Designing an antibody Fv against a cupredoxin-like protein

The target is a cupredoxin-like protein from Gammaproteobacteria: MSTRMIRIFAFAAACVAVAAQADELPAYKLTVTDAGFEPSTLEVTAGQRFRLDVTNASKAPIEFESKPLKKEKIIAAGASTTLEFQALKPGGYKFVNEFRETEKAGQGEIVAH

The starting Fv, with each chain numbered sequentially: VH: QVQLQQSGPGLVKPSGTLSLTCAVSGASLADEYYWSWVRQSPGRGLEWIGGILSSGSPYYSPSLKSRVTMSVDQPKNQFSLHLTSVTAADTAVYYCARLRSREGYWGQGTLVTVSS VL: DIQLTQSPSSLSVSVGDRVTITCRASQAINKNLAWYQQKPGKAPKLLLYAASNLQSGVPSRFSGSGSGTDFTLTISSLQPEDFATYYCQHGDVYVFFGGGTKVEIK

Predicted complex (target, then binder):
């Protein structure tokens, strides 16, 4: 994605909208393995909307669930999904793999600063 | 307000294949959910047969694994059960259900009788 | 493989009685246990999830307790509409049911 046609010619015609060519929401990665969430503590910027790219690299289905963030998503083994979140106040926001919520490996936290 | 509507024949000959379909309304199978089949024979308890993700990945009860197949038809918003080589022991009321987390959505039940 | 053993298998009780039903898991399952009520000719109905949480619309006379292997469903004062069979259920990917407890009005 590069703004090339916008210059002087685009001021009247094919202007590349700055918003359309701007950076997307900040993206964070979360990987699930048989050992658990990687990372188990995910640090995000408070006050800013973000997305979370969750990859299930384990051999079983998982269910990402966070009650404080009101997110719940089943992810098949080997699949990935993207979750979008509203801006968070500073603090800790727990999440689990509901298929393993009784295990340490099934637990994690988003910390907003 | 998820609703599950079952269809399929209620009579199957011994050695035949039991086939049931569950139509889903109030939720889309384009989204991942975990769908189950459960049966209940007269005078016996509930027995989970298996489950399948909306994406088509199945998980079967070990006791039935060799005879059971499940599938998802996302365009029709349906999922299905096939149980092969049936005997009188497979006579039961069959339910489709969505049981994950706080979910308790069940189909209406289908009595399937295996009789010669 | 997890087995759920319910007791008693049946009981005869009077309206107003306190009813206690137990479910024992063959290995620890934390609080991952649900209770279902089934009336004749109908599909099972979820009463409680995560051992102790009431499903929406379930009367407060129903309560649940337990963690690990031992779980209890209690009906504090039995009503005529509580005549049913009750099942405990555990499951994540694989699902297990208890054998059921038939509650009959004496």
């Amino acid at each position: 994605m590069s703004t090339r046609m916008i210059r002087i010619f685009a001021f009247a015609a094919a202007c590349v909208a700055v918003a359309a060519q701007a950076d997307e929401l900040p993206a964070y990665k979360l990987t699930v393995t048989d050992a658990g969430f990687e990372p188990s503590t995910l640090e995000v910027t408070a006050g800013q909307r973000f997305r979370l790219d969750v990859t299930n690299a384990s051999k079983a289905p998982i269910e990402f669930e966070s009650k404080p963030l009101k997110k719940e998503k089943i992810i098949a083994a080997g699949a990935s999904t993207t979750l979008e979140f509203q801006a968070l106040k500073p603090g800790g926001y727990k999440f689990v793999n509901e298929f393993r919520e009784t295990e340490k490996a099934g637990q994690g936290e988003i910390v907003a600063h | 307000q998820v609703q599950l509507q079952q269809s399929g024949p209620g009579l199957v000959k011994p050695s035949g294949t039991l086939s049931l379909t569950c139509a889903v309304s109030g939720a889309s199978l384009a989204d991942e959910y975990y769908w189950s089949w459960v049966r209940q024979s007269p005078g016996r308890g509930l027995e989970w047969i298996g489950g399948i993700l909306s994406s088509g990945s199945p998980y079967y009860s070990p006791s039935l694994k060799s005879r059971v197949t499940m599938s998802v038809d996302q365009p029709k918003n349906q999922f299905s059960l096939h149980l092969t080589s049936v005997t009188a022991a497979d006579t039961a009321v069959y339910y489709c259900a969505r049981l994950r987390s706080r979910e308790g959505y069940w189909g209406q039940g289908t009595l399937v009788t295996v009789s010669s | 493989d997890i087995q759920l053993t319910q007791s008693p298998s049946s009981l005869s009780v009077s309206v107003g009685d306190r009813v206690t039903i137990t479910c024992r898991a063959s290995q620890a399952i934390n609080k991952n246990l649900a209770w279902y009520q089934q009336k004749p000719g109908k599909a099972p109905k979820l009463l409680l999830y995560a051992a102790s949480n009431l499903q929406s619309g379930v009367p407060s006379r129903f309560s649940g307790s337990g963690s690990g292997t031992d779980f209890t469903l209690t009906i504090s004062s039995l009503q005529p509409e509580d005549f049913a069979t009750y099942y405990c259920q555990h499951g994540d990917v694989y699902v297990f049911f208890g054998g059921g407890t038939k509650v009959e009005i004496k």

All structures and binding outcomes here are predicted by computation, and none has been measured.

1. Heavy L53I changes a CDR-H2 leucine that rests against target Ala76. The variant is predicted to bind far worse than the starting design. It has no reliable pose, so its contacts cannot be read. Isoleucine is just as hydrophobic but branches closer to the backbone, so shape probably matters here.

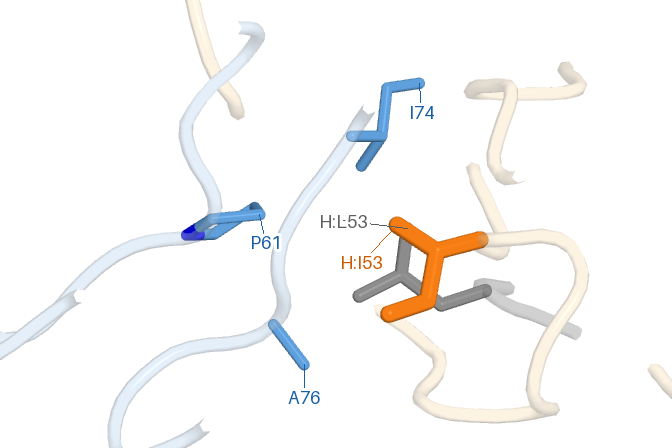
Heavy L53I near target Pro61, Ile74 and Ala76, with the old side chain gray, the new one orange and target residues blue. In every panel, a dashed line is a polar contact in that particular model; the text follows the consensus of the predictions, so the two can differ.

2. Heavy Y34D replaces a CDR-H1 tyrosine that grazes target Ile74. Predicted binding is greatly diminished, and the complex cannot be modelled with confidence. Aspartate puts a charge near a hydrophobic side chain and removes a ring that may support the neighbouring loops.

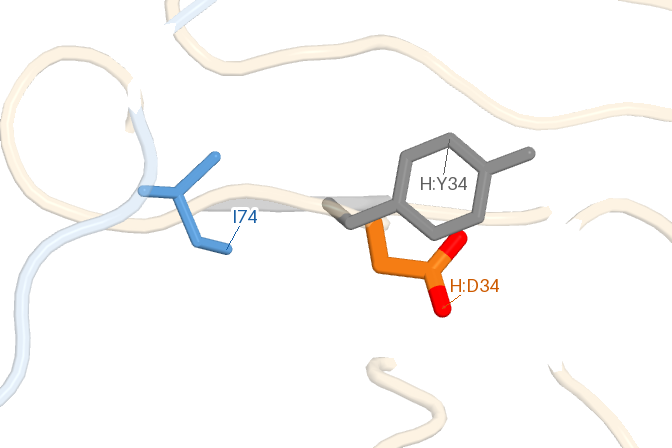
Heavy Y34D laid onto the earlier design's pose, with target Ile74.

3. Heavy E32Y + heavy R100K + light D92E alters three loops. Heavy Glu32 lies against target Ile74, heavy Arg100 forms salt bridges with target Glu63 and Glu98, and both Arg100 and light Asp92 contact target Phe99. The binding prediction is a large loss. No dependable pose emerges, and we cannot assign the loss to any one substitution.

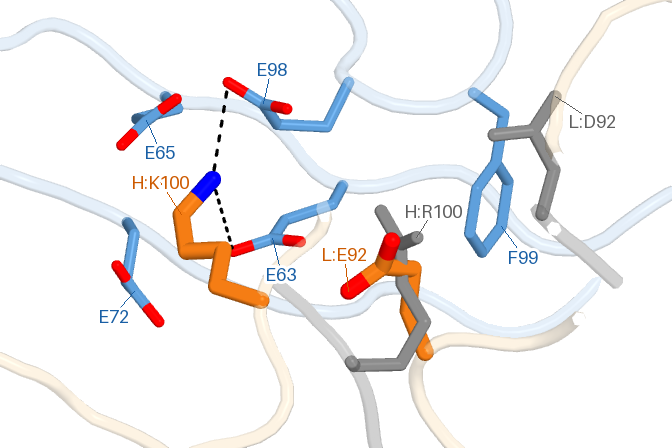
Heavy R100K and light D92E, with target Glu63, Glu65, Glu72, Glu98 and Phe99.

4. Heavy Y59W changes the CDR-H2 tyrosine that packs against target Pro61. This variant is expected to bind worse, and its placement is uncertain. Aromatic rings often stack well on proline, but the larger indole may not fit the available space.

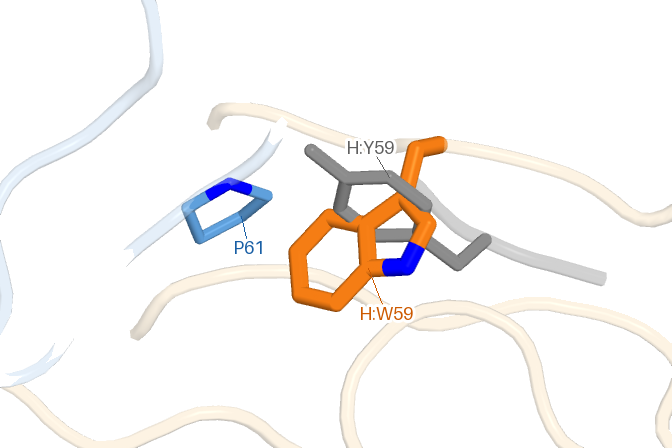
Heavy Y59W beside target Pro61.

5. Heavy S55Y + Y59F + R100E changes a serine that brushes target Ala76, the tyrosine on target Pro61, and the arginine paired with target Glu63 and Glu98. Modelled binding is sharply diminished, with no trustworthy pose. Placing a negative charge among glutamates is a plausible cause, although the substitutions are not tested separately.

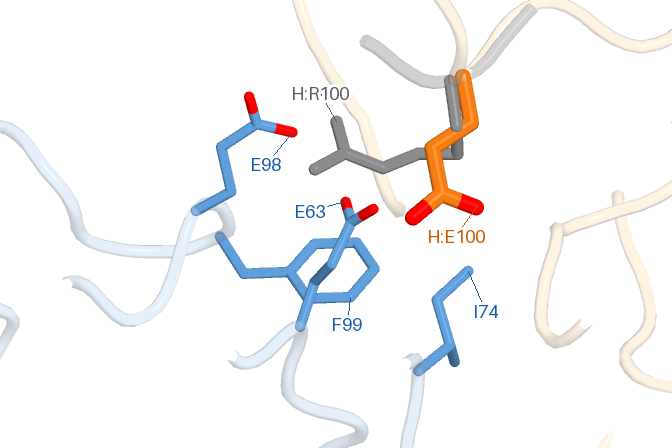
Heavy R100E laid onto the earlier design's pose, with target Glu63, Ile74, Glu98 and Phe99.

6. Heavy D31E lengthens a CDR-H1 aspartate that only just reaches target Lys73. The predicted result is a gain in binding. Glu31 forms a salt bridge with that lysine, probably because the extra methylene brings its carboxylate within range. This variant becomes the working design.

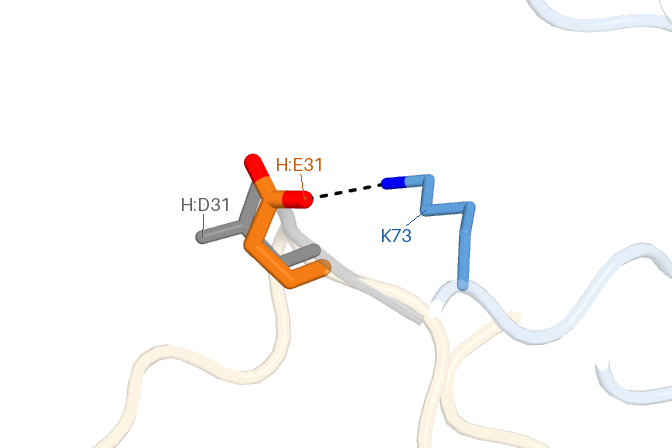
Heavy D31E beside target Lys73.

7. Light N30Y enlarges a CDR-L1 asparagine in faint contact with target Thr102 and Glu103. The variant is predicted to bind far worse than the working design. No convincing pose is found; a bulky ring may crowd this polar target loop.

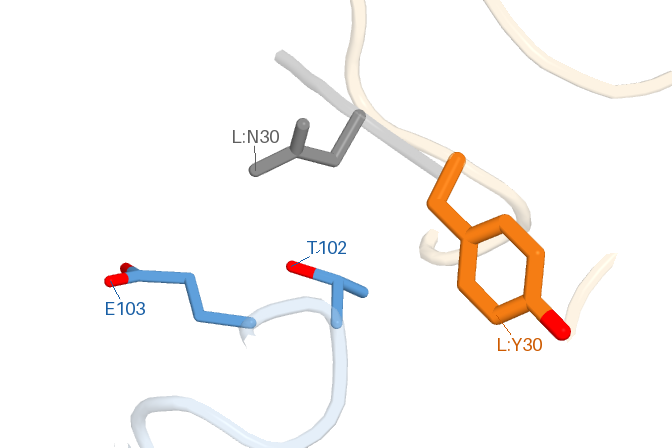
Light N30Y near target Thr102 and Glu103.

8. Light K31E reverses the charge of a CDR-L1 lysine lying against target Thr102. Predicted binding is roughly preserved. Glu31 makes no lasting contact with the target, which suggests that the lysine's packing contributes little. The working design keeps lysine.

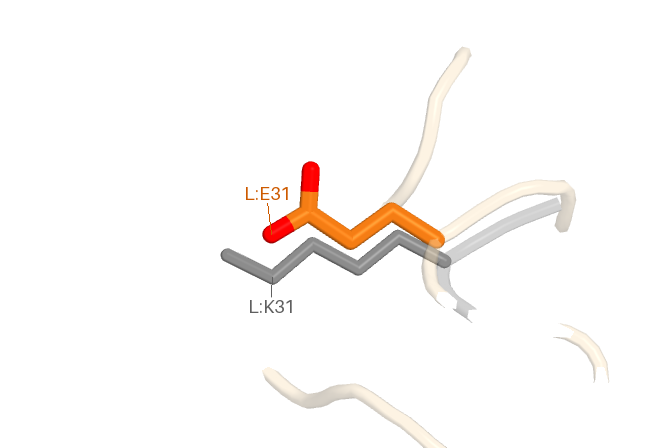
Light K31E, with the old binder laid onto the new pose and no target residue close enough to draw.

9. Light D92G removes a CDR-L3 side chain that packs against target Phe99. The computed outcome is a gain in binding, even though Gly92 only skims Phe99. The benefit may come from taking a carboxylate away from a hydrophobic ring in an acidic loop, or from glycine's backbone freedom. D92G joins the working design.

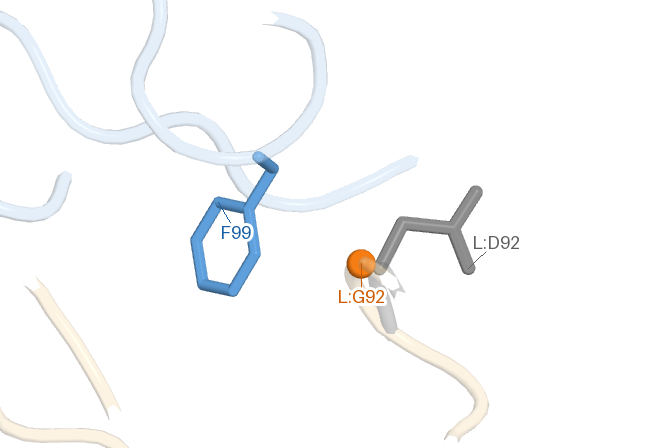
Light D92G beside target Phe99.

10. Heavy Y33Q + heavy R100K + light G91Y again spans three loops. Heavy Tyr33 grazes target Ile74. Heavy Arg100 now bonds to both the side chain and backbone of target Glu98 and rests on Phe99, while light Gly91 has no steady contact. The variant is expected to bind better, and all three substitutions are kept. Gln33 still grazes Ile74, Lys100 makes a salt bridge with target Glu63, and Tyr91 packs against and hydrogen-bonds to target Glu101. Elsewhere, heavy Arg102 pairs with target Glu98, and light Lys31 and Asn32 gain backbone-mediated hydrogen bonds to target Thr102 and Phe99, respectively. No single substitution can be credited, but R100K, also present in variant 3, is evidently tolerated in this setting.

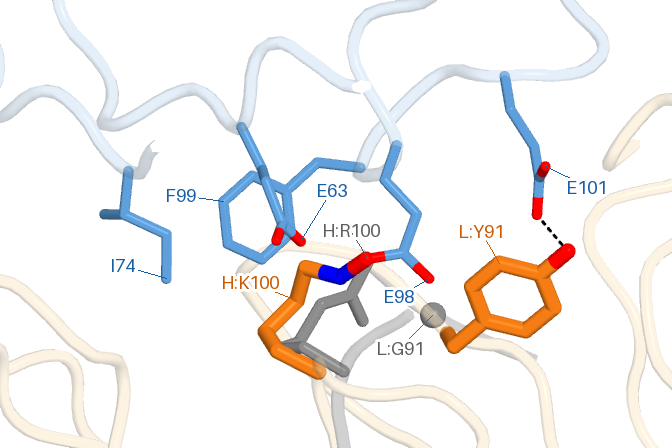
Heavy R100K and light G91Y, with target Glu63, Ile74, Glu98, Phe99 and Glu101.

11. Light A50P changes a CDR-L2 alanine in slight contact with target Thr102. Modelled binding is about unchanged. Pro50 packs against Thr102, but light Asn32 loses a backbone hydrogen bond to the same residue, and the two effects may cancel. The working design retains alanine.

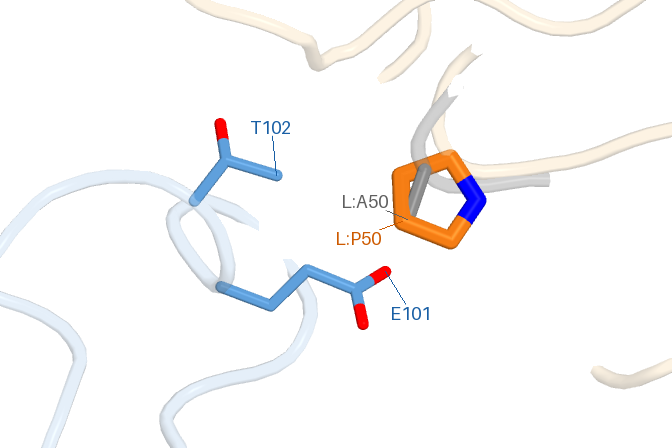
Light A50P near target Glu101 and Thr102.

12. Heavy L53W + heavy K100N + light Y91F changes the leucine on target Pro61 and Ala76, the lysine paired with target Glu63, and the tyrosine hydrogen-bonded to target Glu101. The prediction is a large loss of binding, without a reliable pose. Added bulk at 53, the missing charge at 100 and the missing hydroxyl at 91 could each contribute.

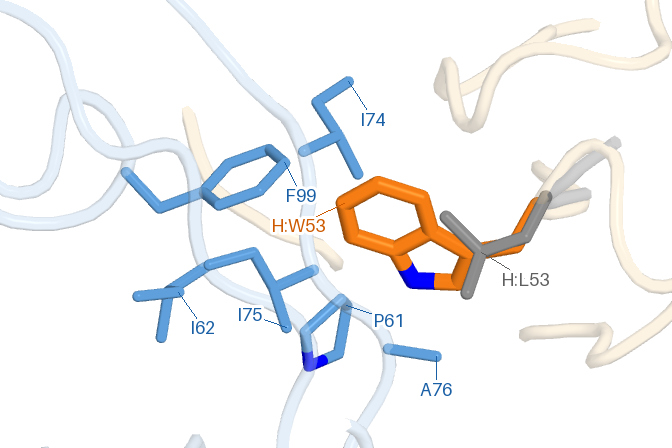
Heavy L53W laid onto the earlier design's pose, with target residues including Pro61, Ile74, Ala76 and Phe99.

13. Heavy S101I + G104L changes two CDR-H3 residues that have no steady target contact in the working design. The variant is predicted to bind better and is carried forward. Ile101 brushes target Glu98, and Leu104 stays clear of the target. These contacts hardly explain the gain; one or both substitutions may help shape the loop.

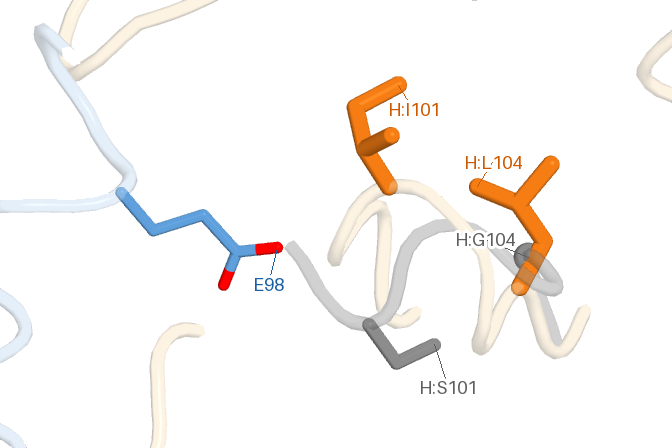
Heavy S101I + G104L, with the old binder laid onto the new pose and target Glu98 drawn.

14. Light V93I adds a carbon to the CDR-L3 valine that sits against target Pro61 and Phe99. Computed binding is greatly diminished. Ile93 touches the same residues, so the contacts offer no explanation. The space may simply be too tight for anything larger than valine.

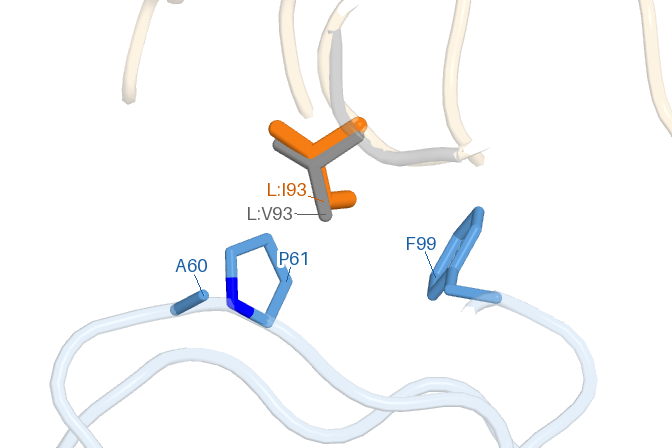
Light V93I near target Ala60, Pro61 and Phe99.

15. Light A50P returns on the current working design, where Ala50 lightly touches target Glu101 and Thr102. The predicted result is a gain in binding, and proline is kept. Pro50 packs against Thr102, light Tyr49 against target Glu101, and light Tyr91 against target Phe99. Heavy Lys100 gains a salt bridge to target Glu65 as heavy Arg102 loses its own. Light Asn30 leaves target Glu103, and light Lys31 loses its backbone hydrogen bond to Thr102. The only sequence difference from variant 11 is heavy S101I + G104L, so the value of proline appears to depend on CDR-H3.

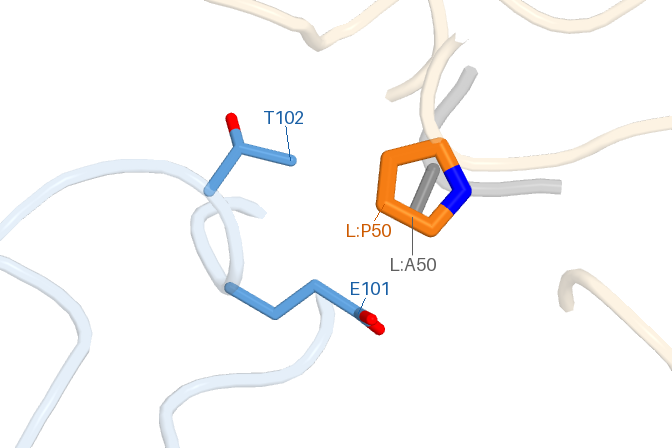
Light A50P near target Glu101 and Thr102.

16. Heavy K100T replaces the lysine that now forms salt bridges with target Glu63, Glu65, Glu72 and Glu98. The variant is expected to bind worse. Thr100 merely packs against Glu63, and light Tyr91 comes away from target Phe99. Heavy Arg102 pairs with Glu65 and light Lys31 regains its bond to target Thr102, but these apparently cannot replace a positive charge within the acidic cluster.

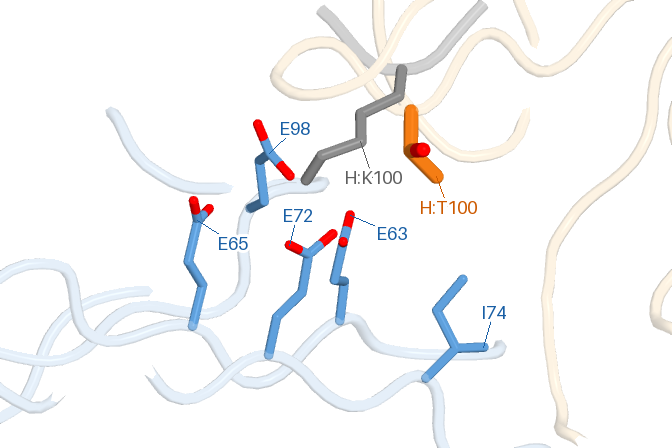
Heavy K100T with target Glu63, Glu65, Glu72, Ile74 and Glu98.

17. Heavy Y59L exchanges the ring on target Pro61 for an aliphatic side chain. Predicted binding is sharply diminished. Leu59 holds no contact, and other packing is lost too: heavy Glu32 from target Ile74, heavy Tyr34 from target Phe99 and heavy Leu53 from Pro61. Heavy Arg102 gains salt bridges to target Glu65 and Glu72, and heavy Lys100 packs against Glu72, seemingly without compensating. Together with Y59W, this suggests that a ring of tyrosine's size helps seat the heavy chain.

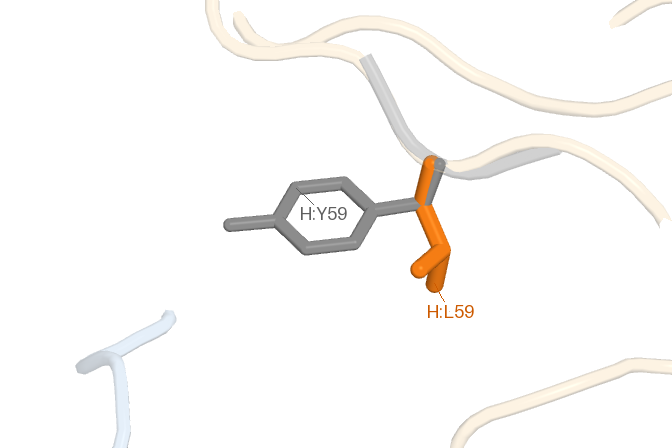
Heavy Y59L, with the old binder laid onto the new pose and no target residue close enough to draw.

18. Light N30G + K31T shortens two CDR-L1 residues that both graze target Thr102, with Asn30 also brushing Glu103. The binding prediction is essentially no change, and the pair is not adopted. Gly30 has no steady contact, Thr31 still grazes Thr102, and light Tyr91 gains a hydrogen bond to target Glu98. The original side chains seem dispensable, although variant 7 cautions against bulk at 30.

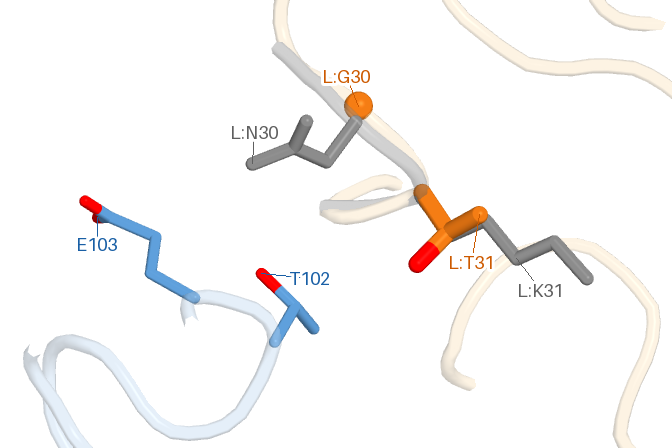
Light N30G + K31T near target Thr102 and Glu103.

The best design overall is variant 15, which carries heavy D31E + Y33Q + R100K + S101I + G104L and light A50P + G91Y + D92G. It is predicted to bind far better than the starting design, with a confidently modelled interface.

Its sequence is: VH: QVQLQQSGPGLVKPSGTLSLTCAVSGASLAEEQYWSWVRQSPGRGLEWIGGILSSGSPYYSPSLKSRVTMSVDQPKNQFSLHLTSVTAADTAVYYCARLKIRELYWGQGTLVTVSS VL: DIQLTQSPSSLSVSVGDRVTITCRASQAINKNLAWYQQKPGKAPKLLLYPASNLQSGVPSRFSGSGSGTDFTLTISSLQPEDFATYYCQHYGVYVFFGGGTKVEIK

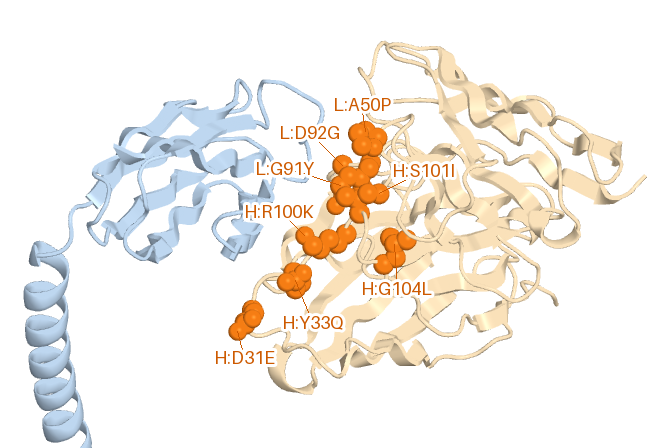
The whole final complex, with the target pale blue, the binder pale orange and side chains that differ from the start as orange spheres.

For this target, the predictions favor a long, positively charged side chain at heavy 100, where lysine meets target Glu63, Glu65, Glu72 and Glu98. They also favor closely fitted packing beside that acidic cluster. Target Pro61 takes heavy Tyr59, heavy Leu53 and light Val93, with Leu53 also covering Ala76. Target Phe99 takes heavy Tyr34, light Tyr91 and light Val93, while heavy Glu32 lies against target Ile74.

Around this core, light Tyr49 packs against target Glu101, and light Asn32 and Pro50 against Thr102. Proline is favored only once heavy Ile101, which lies on target Glu98, and heavy Leu104 are present. Glycine is preferred to aspartate at light 92. Glutamate is preferred to aspartate at heavy 31, although its bridge to target Lys73 is not among the final model's main contacts. Heavy Arg102 pairs with target Glu101 but sits near target Lys67, and heavy Glu103 sits near target Glu72; whether relieving these like-charge pairs would help is untested.

The predictions argue against removing the charge at heavy 100, putting aspartate at heavy 34 or placing a bulky ring at light 30. They also disfavor changing size or branching at heavy 53, heavy 59 and light 93, where even a conservative substitution can carry a large predicted cost.